Biochemist: The target is a DUF4262 domain-containing protein, with this sequence: MKVLCVGTTGADAPAEFLRLSGNRPEARFNITLGREYYVHAMALWASGLGVLVIDDTGKPNWKPLGIFEVVDPRLPANWGFAELDPTAYVRALWGYPTLVRDIGHHDQLINRSRSAFAVMKQESEGFQLDSPPAR

The starting design is a 91-residue minibinder: MRKKIIKLVENLLKQVEKFFKHYVDDDFEGLNFRLKLLKSKLEKGEFTANSLDALKNALAELEEVAEANGIDFSVKDVEGYGDVDYDYFNR

The predicted pose of the binder on its target:
């Protein structure tokens, strides 16, 4: 799945996302308007559907889908799905095998574990792992 | 030990609000979420090796953000930093 950036700050995100996430409207998402990004995973947050991208910091970060337009809706053949505990901060995951098979892996991504980042990059090797300049 | 980590996380959240207030990067907004999540899990009785790993990673990220942005902040100056046994599950 590939998305086009159409918003760069919290003010560009859906109002419901801001209300539920507590993100400030002036918060910067570290993405570039008009640049395309590969989606490495999706998650259903209380604040809505989020997408995992390698942003302009070079790190995997979760962004609200509402700041993007989907330009290629095709999902990788190796993606799976996991439904999580209804009381968890994330209700559902779509993505590469370790993400959906090892629920501890998602917590490690959130906690900025370097080993979790390495697993994500390795299992996403069939995609462009970096955020190349828009061409 | 759980209560000592809760106190440290509370103090970290106060320091984040004090020294990083004007840093409006969403990567930093995620740090606040992670600290609040860790505190919430500890308050519910969840205390594991992952709890300490989450704390260590948050401390390391605070140092990285401070260094990259010229913020005069060190985690070692936060009240309660030295009270935590970071090797608790390795004994």
């Amino acid at each position: 799945m590939k998305v086009l950036c159409v918003g760069t700050t919290g003010a560009d995100a859906p109002a419901e996302f801001l209300r539920l996430s507590g993100n400030r409207p002036e918060a910067r998402f570290n993405i570039t308007l008009g640049r395309e990004y590969y989606v490495h995973a999706m998650a259903l947050w209380a604040s809505g559907l989020g997408v995992l991208v390698i942003d302009d910091t070079g790190k995997p970060n979760w962004k609200p889908l509402g700041i993007f337009e989907v330009v290629d809706p095709r999902l990788p053949a190796n993606w799976g799905f996991a439904e999580l505990d209804p009381t968890a901060y994330v209700r559902a995951l779509w993505g590469y095998p370790t993400l959906v098979r090892d629920i501890g892996h998602h917590d490690q991504l959130i906690n900025r574990s370097r080993s979790a980042f390495a697993v994500m990059k390795q299992e996403s090797e069939g995609f462009q792992l970096d955020s190349p300049p828009a061409r | 030990m759980r209560k000592k980590i809760i106190k440290l996380v509370e103090n970290l959240l106060k320091q984040v609000e004090k020294f990083f207030k004007h840093y409006v990067d969403d990567d930093f907004e995620g740090l606040n979420f992670r600290l609040k999540l860790l505190k919430s899990k500890l308050e519910k009785g969840e205390f594991t090796a992952n709890s300490l790993d989450a704390l260590k990673n948050a401390l390391a990220e605070l140092e990285e953000v401070a260094e990259a942005n010229g913020i005069d902040f060190s985690v070692k100056d936060v009240e309660g930093y030295g009270d935590v046994d970071y090797d608790y599950f390795n004994r």

How does it sit on the target?

Structural biologist: All structures and binding effects here are computed, not measured. The binder docks mainly through helix 2. Its Asp26, Asp27 and Glu29 form salt bridges with the target's Lys63, Lys59, Arg112 and Arg24, while its Phe33 rests against target Trp45, Tyr89 and Ile110. Helices 1 and 3 add contacts with target loops.

Biochemist: What happens to the binder with Asp27 to Leu, Lys41 to Arg and Ala54 to Gly?

Structural biologist: It is predicted to bind more weakly, with no reliable placement. Asp27 originally pairs with target Lys59 and Arg112, Lys41 with target Asp107, and Ala54 touches target Asn111. Losing the acid may matter, but the three effects are inseparable.

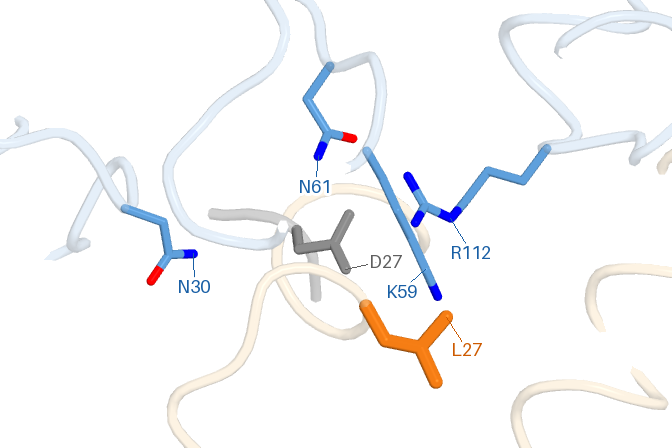
Asp27 to Leu near target Lys59 and Arg112, with the old side chain gray, the new orange and target residues blue. Dashes in these pictures mark polar contacts in a single prediction; the description keeps to bonds found in a majority of the models.

Biochemist: And Glu64 to Gln, in helix 3?

Structural biologist: Predicted binding is about the same. Glu64 has no lasting contact and glutamine only grazes target Lys59, so the start remains the working design.

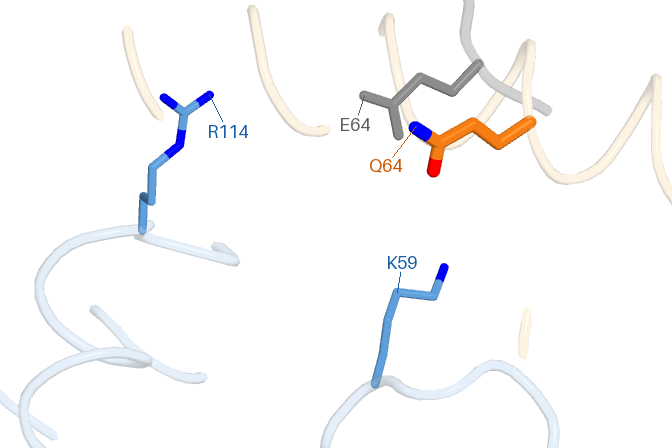
Glu64 to Gln beside target Lys59 and Arg114.

Biochemist: What about Lys21 to Ser, Asp25 to Trp and Asp27 to Tyr?

Structural biologist: That variant is inferior by the score, and its docking is uncertain. Lys21 in helix 1 has a backbone hydrogen bond to target Arg24, and loop residue Asp25 skims target Arg28 and Asn30. Trading two acids for bulky rings, which removes Asp27's salt bridges, may suit this basic surface poorly.

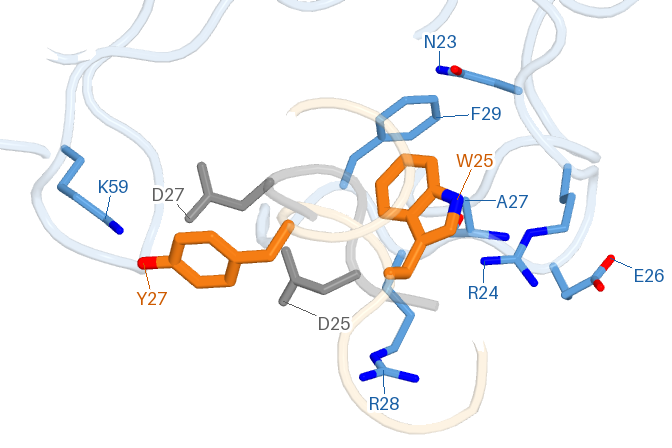
Asp25 to Trp and Asp27 to Tyr, overlaid on the earlier pose near target Arg28 and Lys59.

Biochemist: Does Glu17 to Lys matter?

Structural biologist: It is expected to be neutral. Neither side chain at this helix 1 position holds on to the target, although binder Asp26 gains a hydrogen bond to target Asn30.

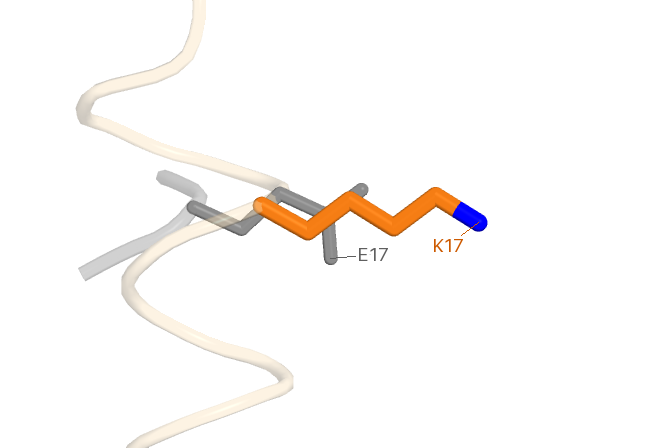
Glu17 to Lys, with no target residue close enough to draw.

Biochemist: How does Phe33 to Met fare?

Structural biologist: The modelled interface deteriorates sharply, leaving no dependable pose. Phenylalanine's broad, rigid ring probably fits against target Trp45, Tyr89 and Ile110 in a way that flexible methionine cannot, despite also being hydrophobic.

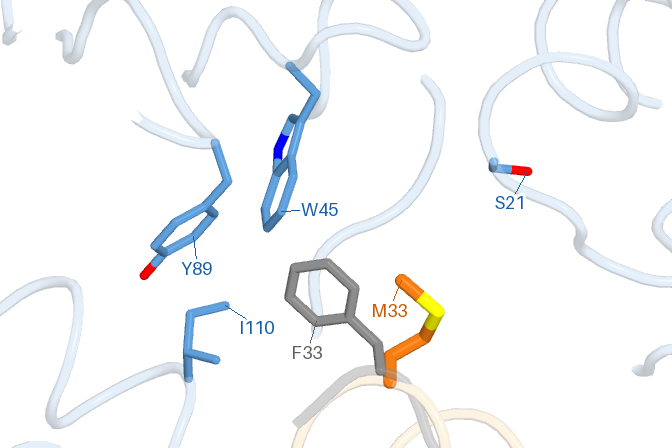
Phe33 to Met, overlaid on the earlier pose near target Trp45, Tyr89 and Ile110.

Biochemist: And Val24 to Ser, Asp27 to Glu and Leu37 to Ser?

Structural biologist: This variant is predicted to bind far more tightly and becomes the working design. In the loop, Val24's packing against target Arg24, Glu26 and Ala27 gives way to a backbone hydrogen bond between Ser24 and target Arg28. Glu27 keeps both salt bridges and, perhaps through its extra length, reaches target Thr57 and Asn61. Ser37 gives up leucine's contact with target Tyr89. Meanwhile, binder Glu17 and Phe20 engage target Arg24. No single substitution can take the credit.

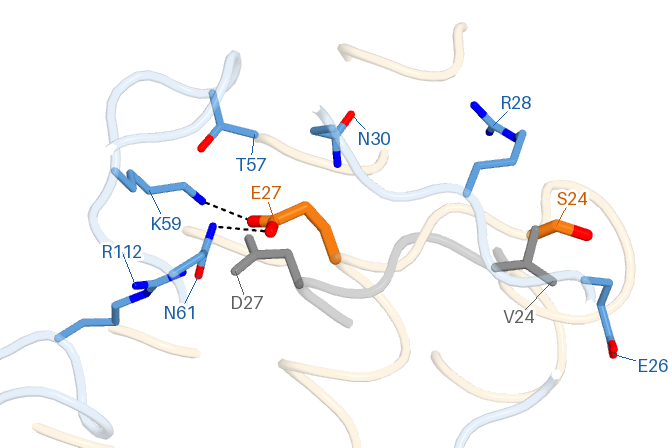
Asp27 to Glu and Val24 to Ser with target Arg28, Thr57, Lys59, Asn61 and Arg112.

Biochemist: What does Ala54 to Ser do?

Structural biologist: The score hardly moves, and alanine stays. It lies against target Asn111 from helix 3, whereas serine only brushes that residue, suggesting a minor contact.

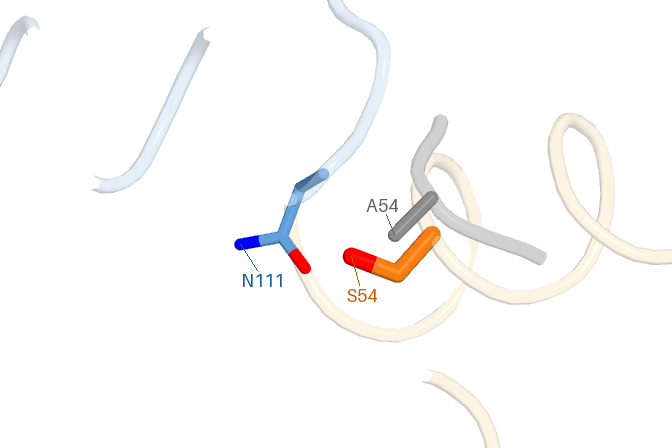
Ala54 to Ser beside target Asn111.

Biochemist: And Glu29 to Asp?

Structural biologist: It is expected to hurt badly. Glu29 forms a salt bridge with target Arg24, but aspartate merely skims target Asn23 and Ala27. Binder Glu17 also loses its bridge to that arginine. Since the charge is unchanged, reach seems to be what matters.

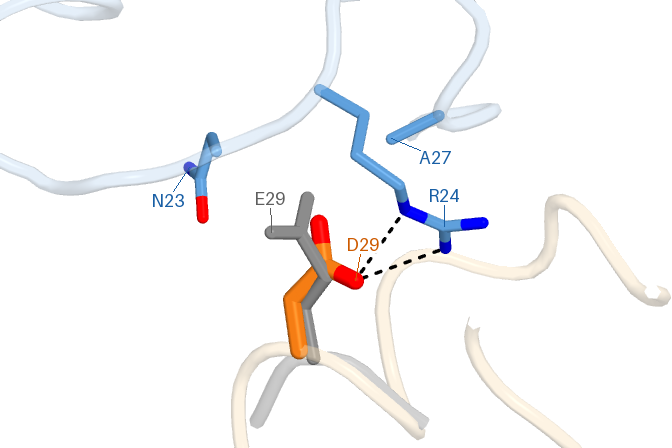
Glu29 to Asp with target Asn23, Arg24 and Ala27.

Biochemist: How about Phe20 to Tyr, Asp26 to Leu and Asn69 to Ile?

Structural biologist: The combination is far inferior by the score and has no clear binding mode. In the working design, Phe20 covers target Arg24, Glu26 and Ala27, Asp26 pairs with target Lys63, and Asn69 hydrogen-bonds to target Arg28. Leucine and isoleucine lack polar side chains, which is one possible explanation.

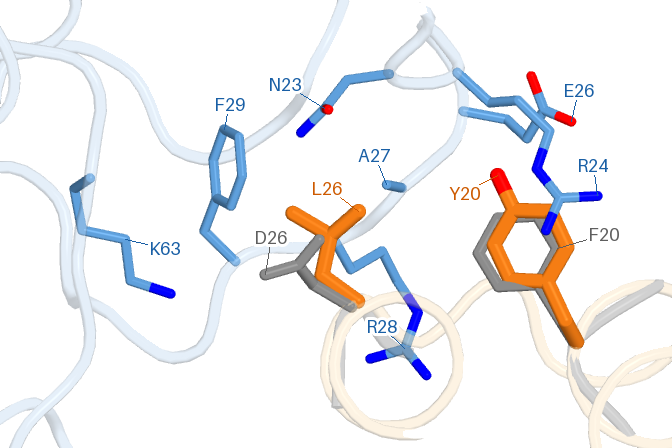
Asp26 to Leu and Phe20 to Tyr, overlaid on the earlier pose near target Arg24, Arg28 and Lys63.

Biochemist: What of Asp25 to Gln, Glu29 to Tyr and Glu61 to Asp?

Structural biologist: Binding is predicted to be much weaker, with the placement unresolved. Asp25 hydrogen-bonds to target Asn30, and Glu61 in helix 3 bridges target Lys59 and Arg112. Given position 29's sensitivity, losing its charge pairing with target Arg24 is a plausible cause.

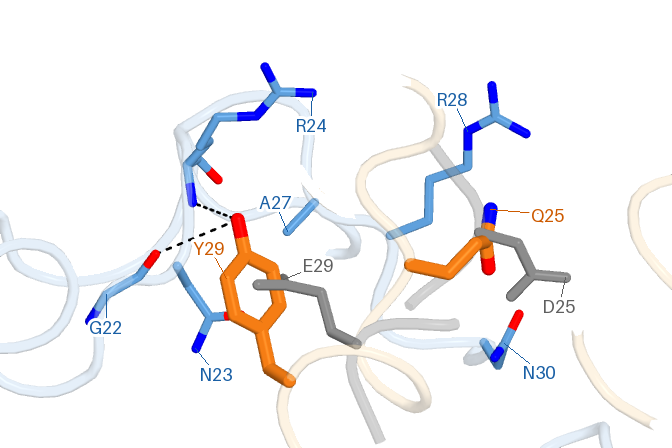
Glu29 to Tyr and Asp25 to Gln near target Arg24, Arg28 and Asn30.

Biochemist: And Asp26 to Glu with Phe33 to Lys?

Structural biologist: Together they are expected to hurt greatly, and no trustworthy pose emerges. Lysine puts a charge where the ring meets target Ile110, while a longer acid might fit poorly between target Phe29 and Lys63. Either could be responsible.

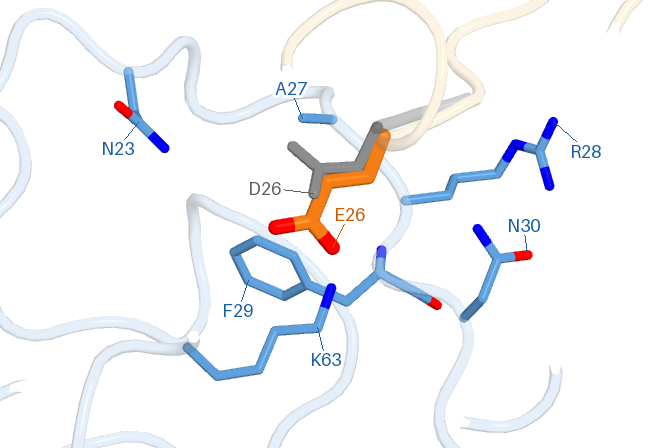
Asp26 to Glu, overlaid on the earlier pose near target Arg28, Phe29 and Lys63.

Biochemist: What happens with Phe20 to Glu?

Structural biologist: The modelled interface deteriorates severely, and the binder cannot be placed reliably. This helix 1 ring lies against target Arg24, Glu26 and Ala27. An acid probably sacrifices that packing and may be repelled by the target's glutamate.

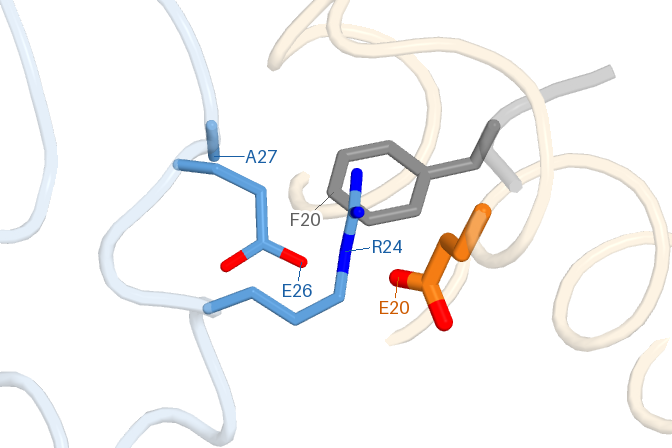
Phe20 to Glu with target Arg24, Glu26 and Ala27.

Biochemist: What happens with Phe20 to Met?

Structural biologist: It is superior by the score and joins the working design. Met20 concentrates on target Arg24, with packing and a backbone hydrogen bond. Binder Tyr23 gains a backbone hydrogen bond to the same arginine, though Glu17 loses its salt bridge. A flexible nonpolar chain may let this region settle more comfortably.

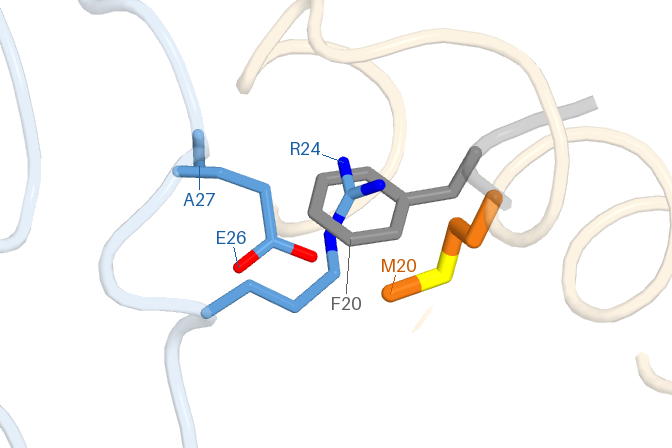
Phe20 to Met with target Arg24, Glu26 and Ala27.

Biochemist: And Ser24 to Trp, Asp26 to Glu and Phe33 to Val?

Structural biologist: That variant is predicted to bind far more weakly, without a settled pose. Ser24 and Asp26 both bond to the backbone of target Arg28, an arrangement that larger side chains could disturb. Valine also removes the ring that meets target Ile110.

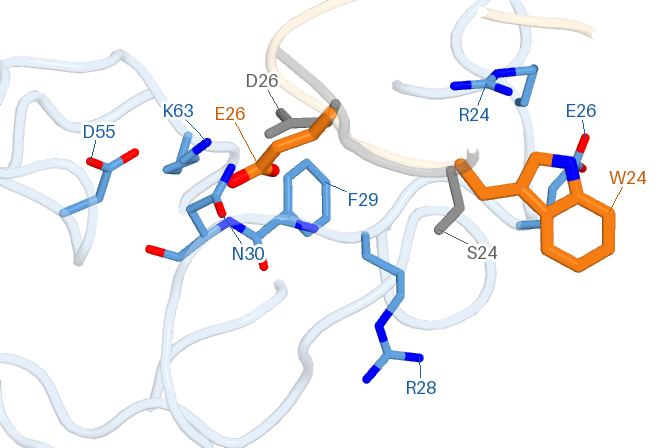
Ser24 to Trp and Asp26 to Glu, overlaid on the earlier pose near target Arg28 and Lys63.

Biochemist: How do Asp26 to Ile, Glu29 to Asp and Arg34 to Asp fare?

Structural biologist: They are far inferior by the score, and the new contacts are uncertain. The variant removes the acid facing target Lys63 and replaces Arg34, which leans on target Ile110 and Arg112. It also shortens Glu29, a change already costly alone.

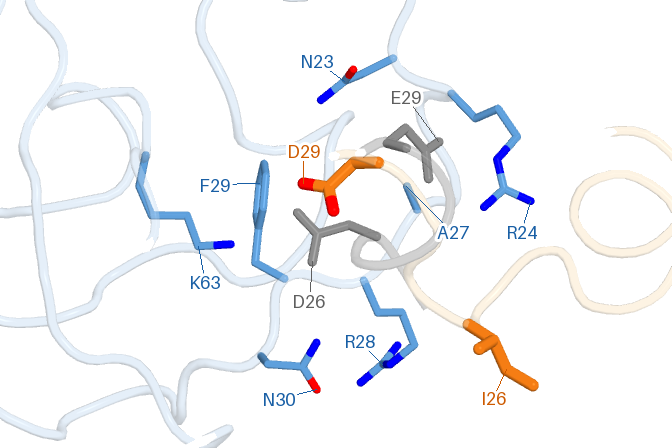
Glu29 to Asp and Asp26 to Ile, overlaid on the earlier pose near target Arg24 and Lys63.

Biochemist: What about Met20 to Gln, Ser24 to Val and Glu27 to Leu?

Structural biologist: The modelled interface deteriorates greatly. Gln20 keeps the backbone bond to target Arg24 but loses the packing. Val24 retains the bond to target Arg28, so that contact does not require serine. Leu27 forfeits the salt bridges to target Lys59 and Arg112 and the hydrogen bond to target Asn61, plausibly the largest cost, though it is not isolated.

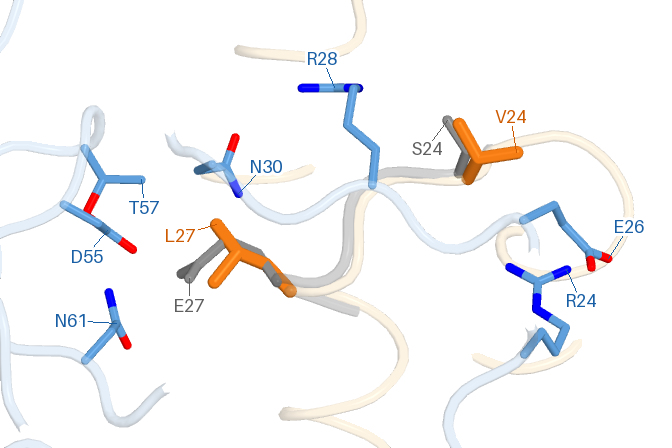
Glu27 to Leu and Ser24 to Val near target Arg28, Thr57 and Asn61.

Biochemist: And Tyr23 to Trp, Arg34 to Tyr and Lys41 to Tyr?

Structural biologist: These are expected to hurt severely, with no convincing docking. Tyr23 has its backbone bond to target Arg24, Arg34 lies along target Ile110 and Arg112, and Lys41 only grazes target Asp107 and Asn111. Those contacts do not identify the cause.

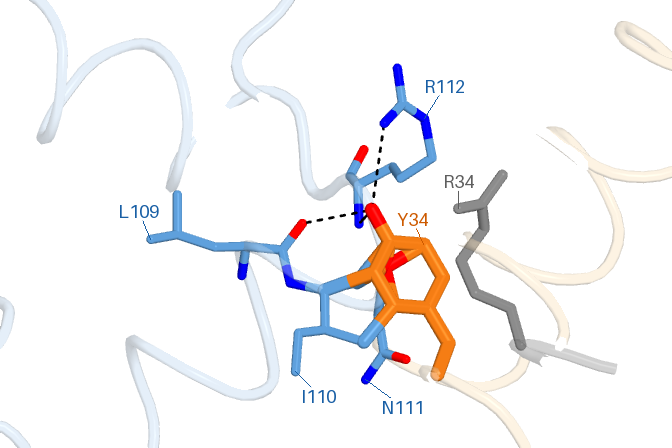
Arg34 to Tyr with target Ile110, Asn111 and Arg112.

Biochemist: What do Asn50 to Glu and Glu61 to Asp do?

Structural biologist: The variant is predicted to bind more tightly, so both helix 3 substitutions are kept. Position 50 has no stable contact either way, and Asp61 preserves the salt bridges to target Lys59 and Arg112. Binder Arg34 gains a hydrogen bond to target Ile110's backbone, while Glu27 loses its bridge to target Lys59. These trades do not clearly explain the gain.

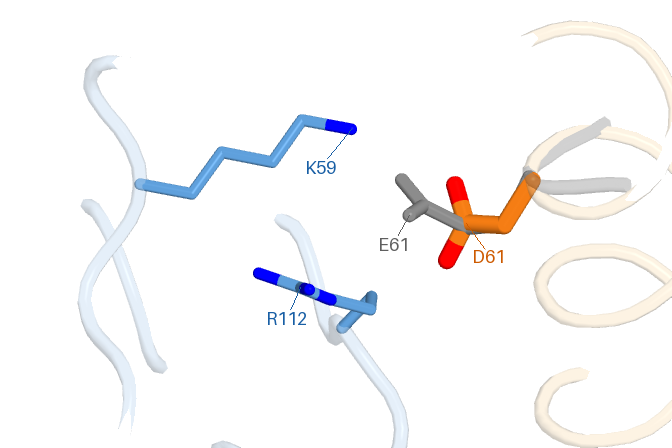
Glu61 to Asp with target Lys59 and Arg112.

Biochemist: Which design is best overall?

Structural biologist: That one, which is far superior to the start by the score. It carries Met20, Ser24, Glu27, Ser37, Glu50 and Asp61: MRKKIIKLVENLLKQVEKFMKHYSDDEFEGLNFRLKSLKSKLEKGEFTAESLDALKNALADLEEVAEANGIDFSVKDVEGYGDVDYDYFNR

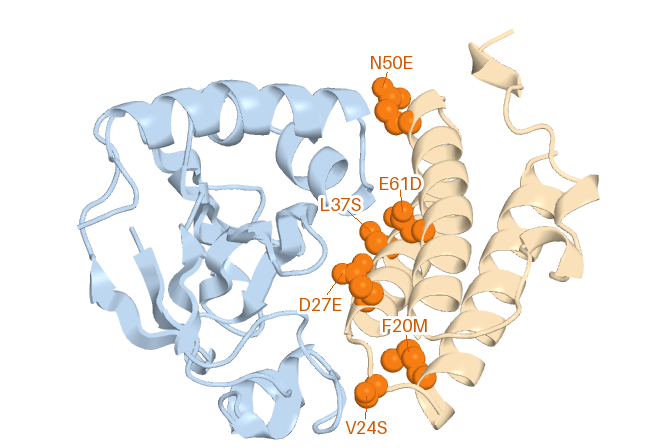
The final complex, with the target pale blue, the binder pale orange and side chains that differ from the start as orange spheres.

Biochemist: So what does this target want from a binder?

Structural biologist: The predictions favor acids of suitable length facing its basic residues: Asp26 for target Lys63, Glu27 for target Arg112, Glu29 for target Arg24, and Asp61 for target Lys59 and Arg112. They also favor an aromatic Phe33 against target Trp45, Tyr89 and Ile110, a flexible nonpolar Met20 on target Arg24, and backbone pairing from binder positions 24 and 26 to target Arg28.

The clearest things to avoid are shortening Glu29, exchanging Phe33's ring for methionine and placing an acid at position 20. Replacing Asp26 or Arg34, or removing the charge at position 27, also looks unfavorable, though that evidence comes only from combined substitutions.